# Side-chain requirements of a helical minibinder against PCu(A)C

The surface covered by the binder on PCu(A)C, a copper chaperone from Campylobacter, consisted of a group of β-strands and the loops bordering them. The binder, a 63-residue miniprotein, lay against it with two helices joined by a loop. All structures and binding effects described here were inferred by computation, not observed in experiments.

Target sequence: MKKFVLSIVSIAAVFGADVEIDGAYARASIPNVPSSAAFFVIKNNSDKDIAITSANSDIAEKNELHTHIKENKMMKMMKIEKLVVPAKSSLELKSGSDHIMLMGLKKELKVGDEINLELSFSDGDKKSIKVPVKDLASTMHKCSTNALANHN

Starting binder sequence: SAAEQLRTIAQGAEKVFKEMRRVEREARENGMSEEDAKDMLKYLMMMLIELKERAEQVIRDAQ

Computed backbone of the complex, before any changes:
Amino acid sequence: MKKFVLSIVSIAAVFGADVEIDGAYARASIPNVPSSAAFFVIKNNSDKDIAITSANSDIAEKNELHTHIKENKMMKMMKIEKLVVPAKSSLELKSGSDHIMLMGLKKELKVGDEINLELSFSDGDKKSIKVPVKDLASTMHKCSTNALANHN
Amino acid sequence: SAAEQLRTIAQGAEKVFKEMRRVEREARENGMSEEDAKDMLKYLMMMLIELKERAEQVIRDAQ
């Protein structure tokens, strides 16, 4: 049995020559937890700022753009109205920072599943990407952990 | 029912805690870098916060 976790492939042929989306994945959901998150890197190759203004997926009741803020000495997720990608730069969506929150999952997301995610942009454009579901362990950096462990 | 919903939420929370312990163990046993473990624990904390908010909503809806 072979799983193509490396499918890499995240290189969807996303058109809109001005933005490129790479490394997309969603985390497998924990049973009885009706939420998950999606992550990717978006590169803005244009001379103007562009923003993601919404995300939608048919697998979740609600899909929100989120970030974390510190409020009253506690970290709290906060819905935001847009994720800005400055001209000629990249934005990495990652845990503990910016991400797409998938809420009210209509089914459990399991490793090997693939979801569709439609992104809407500030210029009115829309792009749909296929997002593979990965388990928690496989979504970490693939480099060796030896150096860090030796200094604990 | 509200009781069933809360039970399901509690089961989810238990599974999140189990996953948090696994991450901590892997970090101690060199299966995961400290940085990756911290990031994963933050993600799992978000899931607990979400479950808390859902439980509060269930209670509110049951009035």

Initially, helix 1 lay mainly along the target loop containing I30, P31 and N32, while helix 2 crossed strand residues including R27, S35, M77 and H99 of the target. Every substitution was made in the binder, and each mutant was compared with the baseline, the best design up to that point.

## The helices and their connecting loop

R54A shortened a helix 2 arginine that had rested against target P34. The substitution was predicted to make binding much weaker, and no reliable bound arrangement emerged. Alanine probably could not replace the long arginine side chain as a partner for the proline ring.

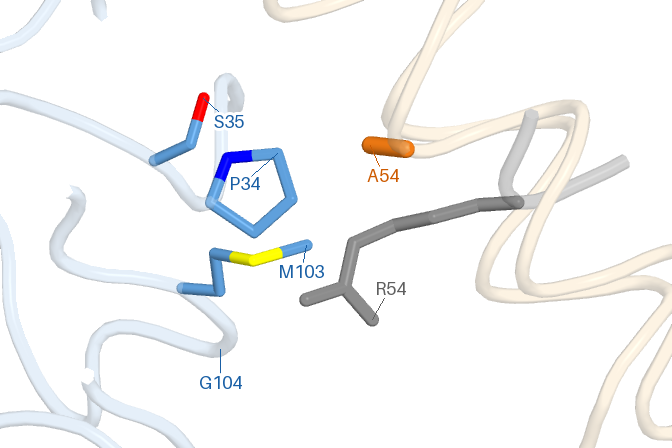
R54A beside target P34 and S35, with the old side chain in gray, the new one in orange and target residues in blue. Dashes in these pictures mark polar contacts in a single prediction; the text goes by what most predictions agree on, which may be fewer bonds.

E19N/S33A changed a helix 1 glutamate that touched target L136 and a loop serine with no persistent target contact. Put simply, the modelled binder stuck about as tightly as before. N19 lay against target I30 instead, and A33 stayed out of the interface, suggesting an even exchange of contacts.

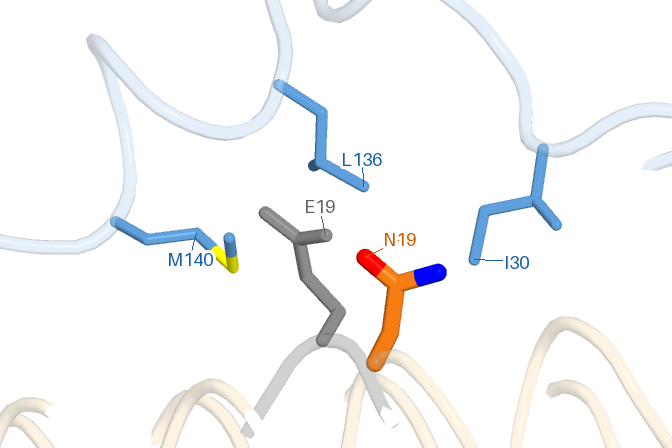
E19N with target I30, L136 and M140.

Y43R replaced the helix 2 tyrosine that lay against target R27. The resulting interface was predicted to be far less stable, and the binder could not be placed with confidence. Losing an aromatic surface and setting a positive charge beside the target arginine may both have contributed.

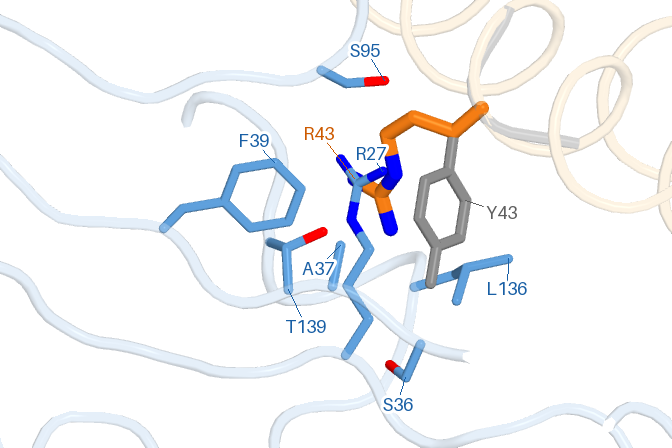
Y43R laid onto the earlier design's pose, near target R27, S36 and F39.

D36W/L44F introduced aromatic rings on helix 2, where D36 had contacted target M140 and L44 had grazed target I30. With both present, the binder's hold was expected to loosen greatly. No dependable complex was obtained; crowding was a possible cause, but neither substitution could be singled out.

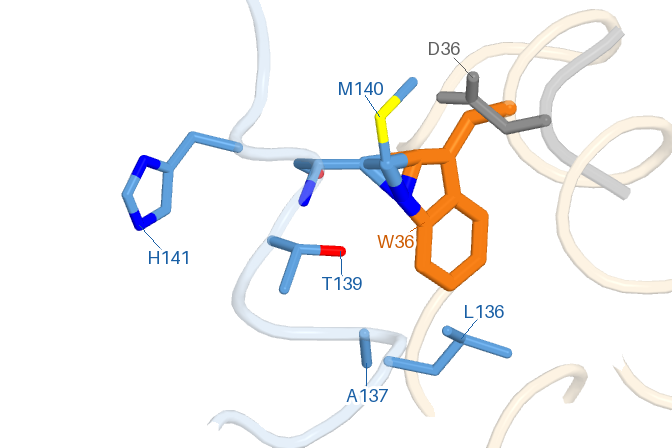
D36W among target L136, M140 and H141.

D36E lengthened the same aspartate, next to target M140, by one methylene group. The mutant was classified computationally as affinity-neutral. E36 still met M140, so preserving both charge and contact apparently changed little.

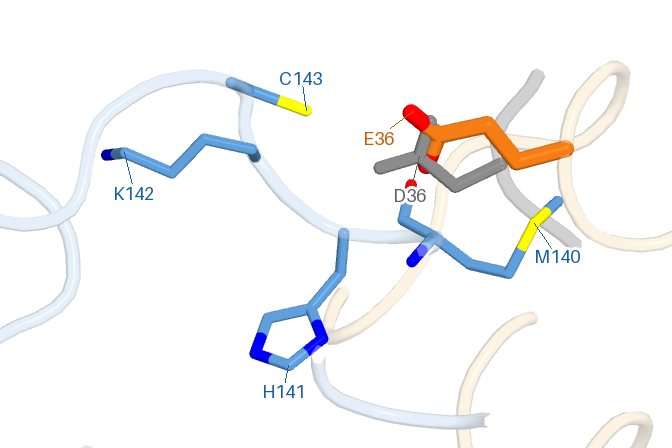
D36E beside target M140 and H141.

## Contacts with the target's loops

T8S removed a methyl group from the helix 1 threonine that touched target N32. With this substitution, predicted binding stayed essentially flat. S8 only brushed N32, but binder K15 gained a hydrogen bond to that residue, possibly compensating for the reduced packing.

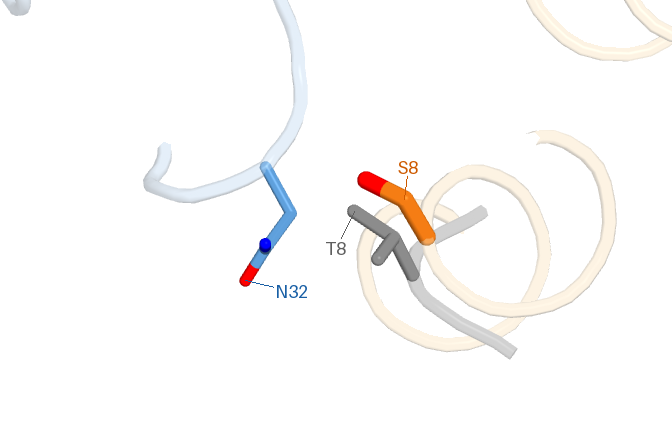
T8S next to target N32.

D39L replaced a helix 2 aspartate linked to target S95 through a backbone hydrogen bond. It made computed binding no appreciably different. L39 settled against target G96, while binder M40 lost contact with target R27, and these changes may have roughly cancelled.

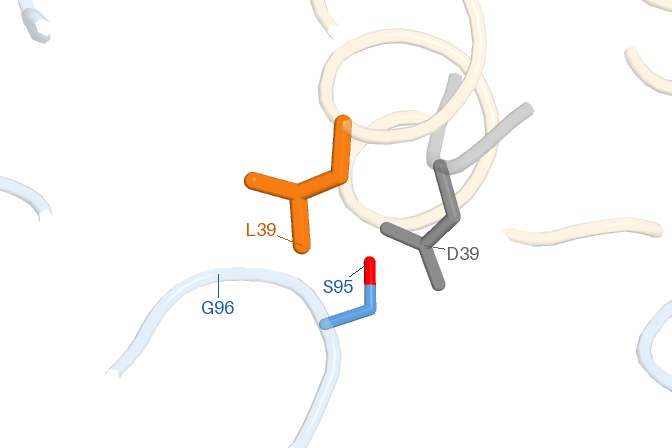
D39L with target S95 and G96.

T8D/G12Y altered the threonine beside target N32 and a helix 1 glycine that skimmed target P31, N32 and V33. In short, this binder was predicted to stick far less tightly, and it found no convincing position on the target. A tyrosine may not have fitted where glycine allowed the loop to approach, although the new charge at position 8 could also have mattered.

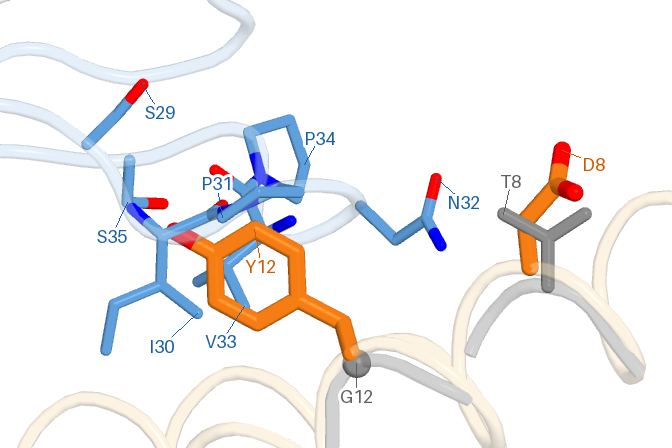
T8D/G12Y laid onto the earlier design's pose, along target residues S29 to S35.

## Helix 2 at the methionine-rich surface

E50Y exchanged a glutamate that hydrogen-bonded to target S35 for tyrosine. The modelled interface was far more stable, and this mutant replaced the starting design as the baseline. Y50 packed against target V33, P34, S35, M101 and M103 and hydrogen-bonded to the P34 backbone. The binder also shifted: its D39 formed a salt bridge with target R27, its K42 and M46 reached target S95, and its M40 left target M140. An uncharged residue probably suited this largely nonpolar patch better than a carboxylate, which is costly to strip of water.

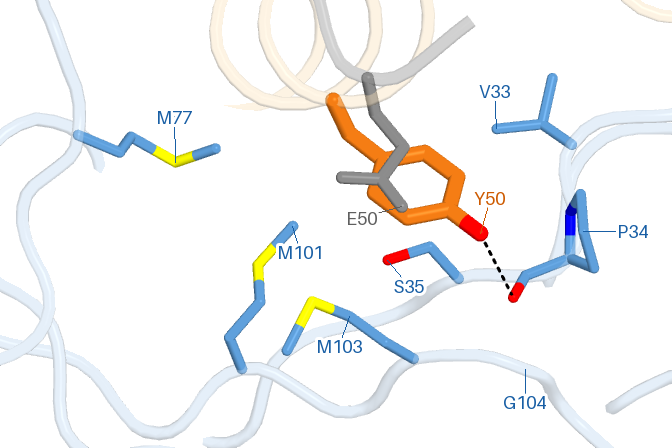
E50Y among target V33, P34, S35, M101 and M103.

Y50T put a small threonine in place of that tyrosine, which had spanned the patch from target P34 to M103. With threonine present, the binder's predicted hold remained about the same, and the baseline kept Y50. T50 contacted only target S35 and M101. Since the ring and its hydrogen bond appeared dispensable, the earlier gain may have owed more to removing glutamate than to adding tyrosine specifically.

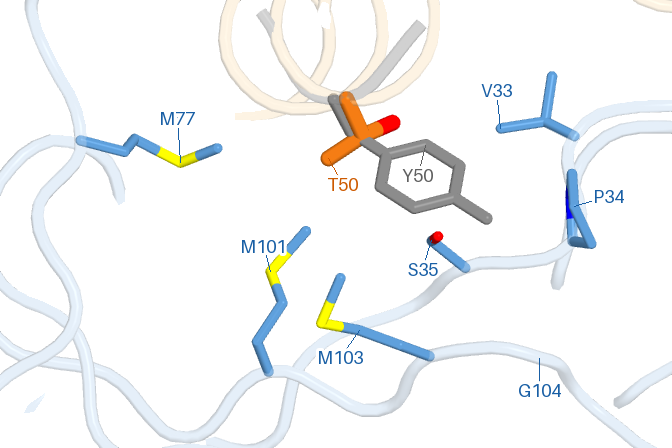
Y50T with target P34, S35, M101 and M103.

## Along helix 1

E26D shortened a glutamate that only lightly touched target A137, S138 and T139. The calculations placed this mutant in the affinity-neutral class. D26 made no lasting contact with the target, consistent with a peripheral position that contributed little.

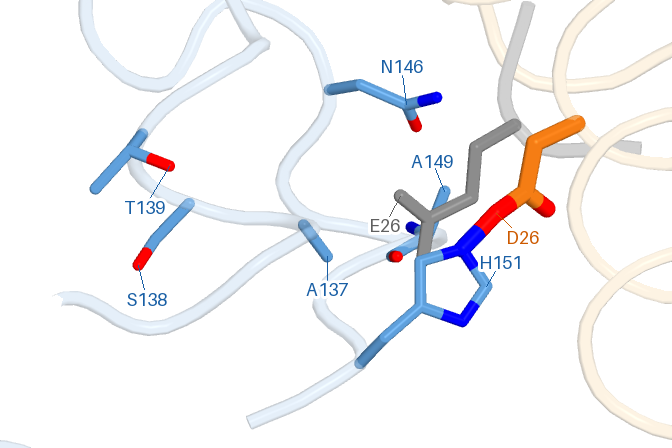
E26D near target A137, S138 and T139.

V16Y enlarged the valine seated against target I30. When it was applied, predicted binding fell sharply. Y16 touched both I30 and V33 of the target, but binder M46 lost target M77 and binder M47 lost target V33. Binder K15 traded packing on target P31 for contact with I30 and a hydrogen bond to the P31 backbone, and binder Y50 reached target M77. The large ring probably gained its contacts at the expense of the fit of helix 2.

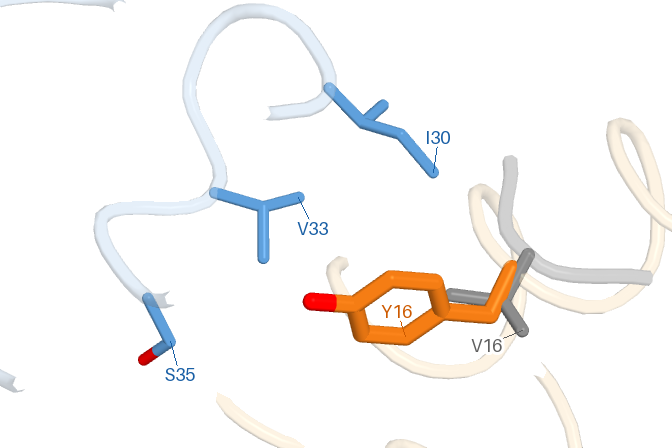
V16Y beside target I30, V33 and S35.

## The middle of helix 2

Y43W placed a larger aromatic residue where tyrosine had contacted target R27 and F39 in the baseline. It made predicted binding weaker. W43 kept those partners and added target S36 and A37, while binder M47 gained target I30 and lost target M101. The indole may have displaced neighbouring packing, so that a broader footprint did not mean a better fit.

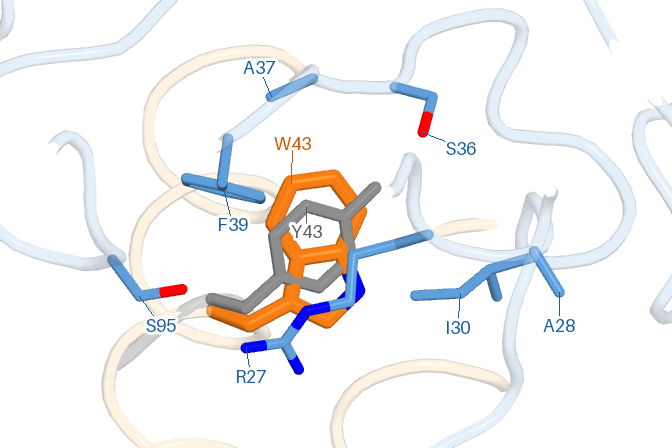
Y43W among target R27, S36, A37 and F39.

M46I introduced a branched side chain where methionine had touched target H68, M77, S95 and H99. Put simply, the binder was expected to stick much as before, and M46 was retained. I46 preserved those contacts and also reached target M101, suggesting that the site accepted differently shaped hydrophobic residues of similar size.

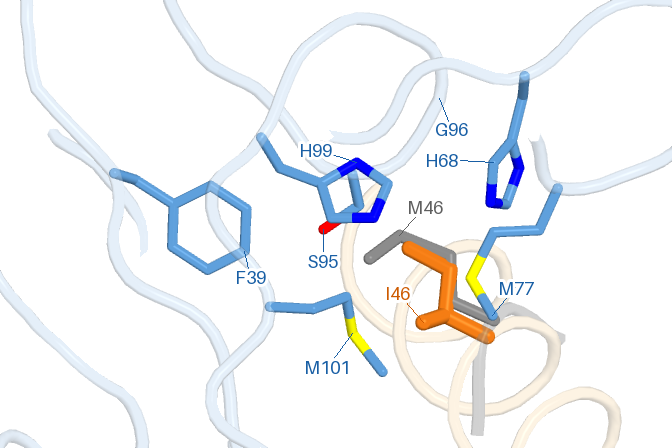
M46I with target H68, M77, S95, H99 and M101.

## The polar margins

K15N, on helix 1, replaced a lysine that leaned on target P31. The interface was predicted to be more stable, and K15N joined E50Y in the baseline. N15 hydrogen-bonded to the backbone of P31. A short amide can probably make such a bond with less loss of conformational freedom than a long, flexible lysine.

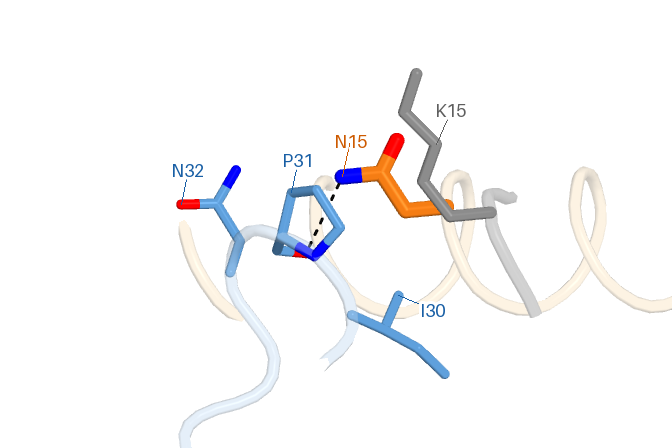
K15N beside target I30, P31 and N32.

D36Y changed the helix 2 aspartate, which in this baseline only grazed target L136. With tyrosine there, the binder's computed hold loosened. Y36 made merely glancing contact with target L136 and A137, while binder K42 lost target S95 and binder I49 lost target M75. The ring seemed to find no pocket and may have disturbed the seating of the helix, in keeping with the result for D36W/L44F.

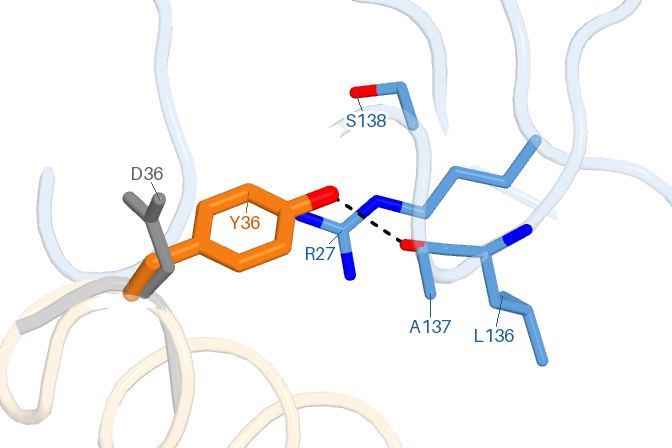
D36Y near target R27, L136 and A137, with the old binder laid onto the new pose.

E19Q/K42D neutralized a helix 1 glutamate that by then had no stable target contact and reversed the charge of a helix 2 lysine lying against target S95. The mutant was classified as affinity-enhancing in the predictions, and both substitutions were carried forward. Q19 contacted target I30, and D42 met target S95 and G96. Binder D36 gained packing on target H141 and a hydrogen bond to its backbone, binder M40 regained target M140, and binder I49 lost target M75. Closer seating against the target's loops may explain the gain, but the contributions of the substitutions were not separated.

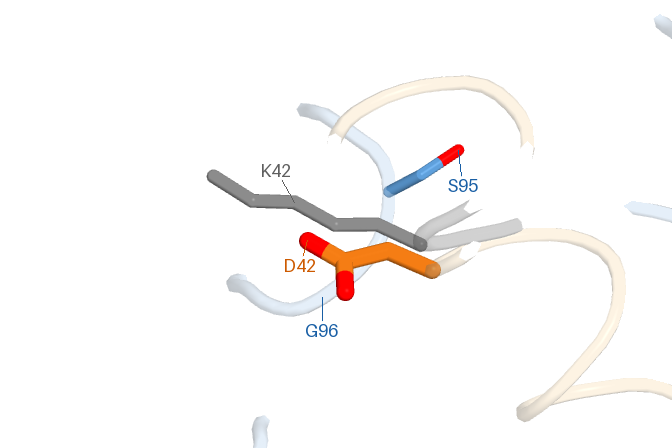
K42D next to target S95 and G96.

## The interface as a whole

The best design overall carried K15N/E19Q/K42D/E50Y. It was predicted to bind far better than the starting design, and its interface was modelled with confidence.

Final binder sequence: SAAEQLRTIAQGAENVFKQMRRVEREARENGMSEEDAKDMLDYLMMMLIYLKERAEQVIRDAQ

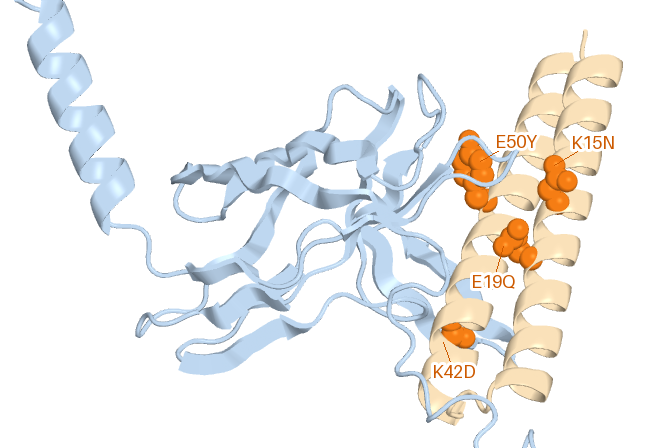
The whole final complex, with the target in pale blue, the binder in pale orange and side chains that differ from the start as orange spheres.

The predictions favored a binder whose helix 2 presented an uncharged, largely hydrophobic centre to the target's strands. Tyrosine was preferred to arginine or tryptophan at position 43, against target R27 and F39. Methionine or isoleucine served at position 46, near target M77 and H99, and tyrosine or threonine was preferable to glutamate at position 50, beside target S35 and M101. Arginine at position 54 mattered in the starting design, although it was not among the final contacts.

Around this centre, the predictions favored a compact valine at position 16 against target I30 and an asparagine at position 15 to bond with the target's P31 backbone. Binder Q19 and D42 were supported as a pair, and either acidic residue was accepted at position 36. The changes to avoid were charge at positions 43 and 50, truncation at position 54, and bulky rings at positions 16 and 36, with the same caution applying less certainly at positions 12 and 44, where rings appeared only in double mutants.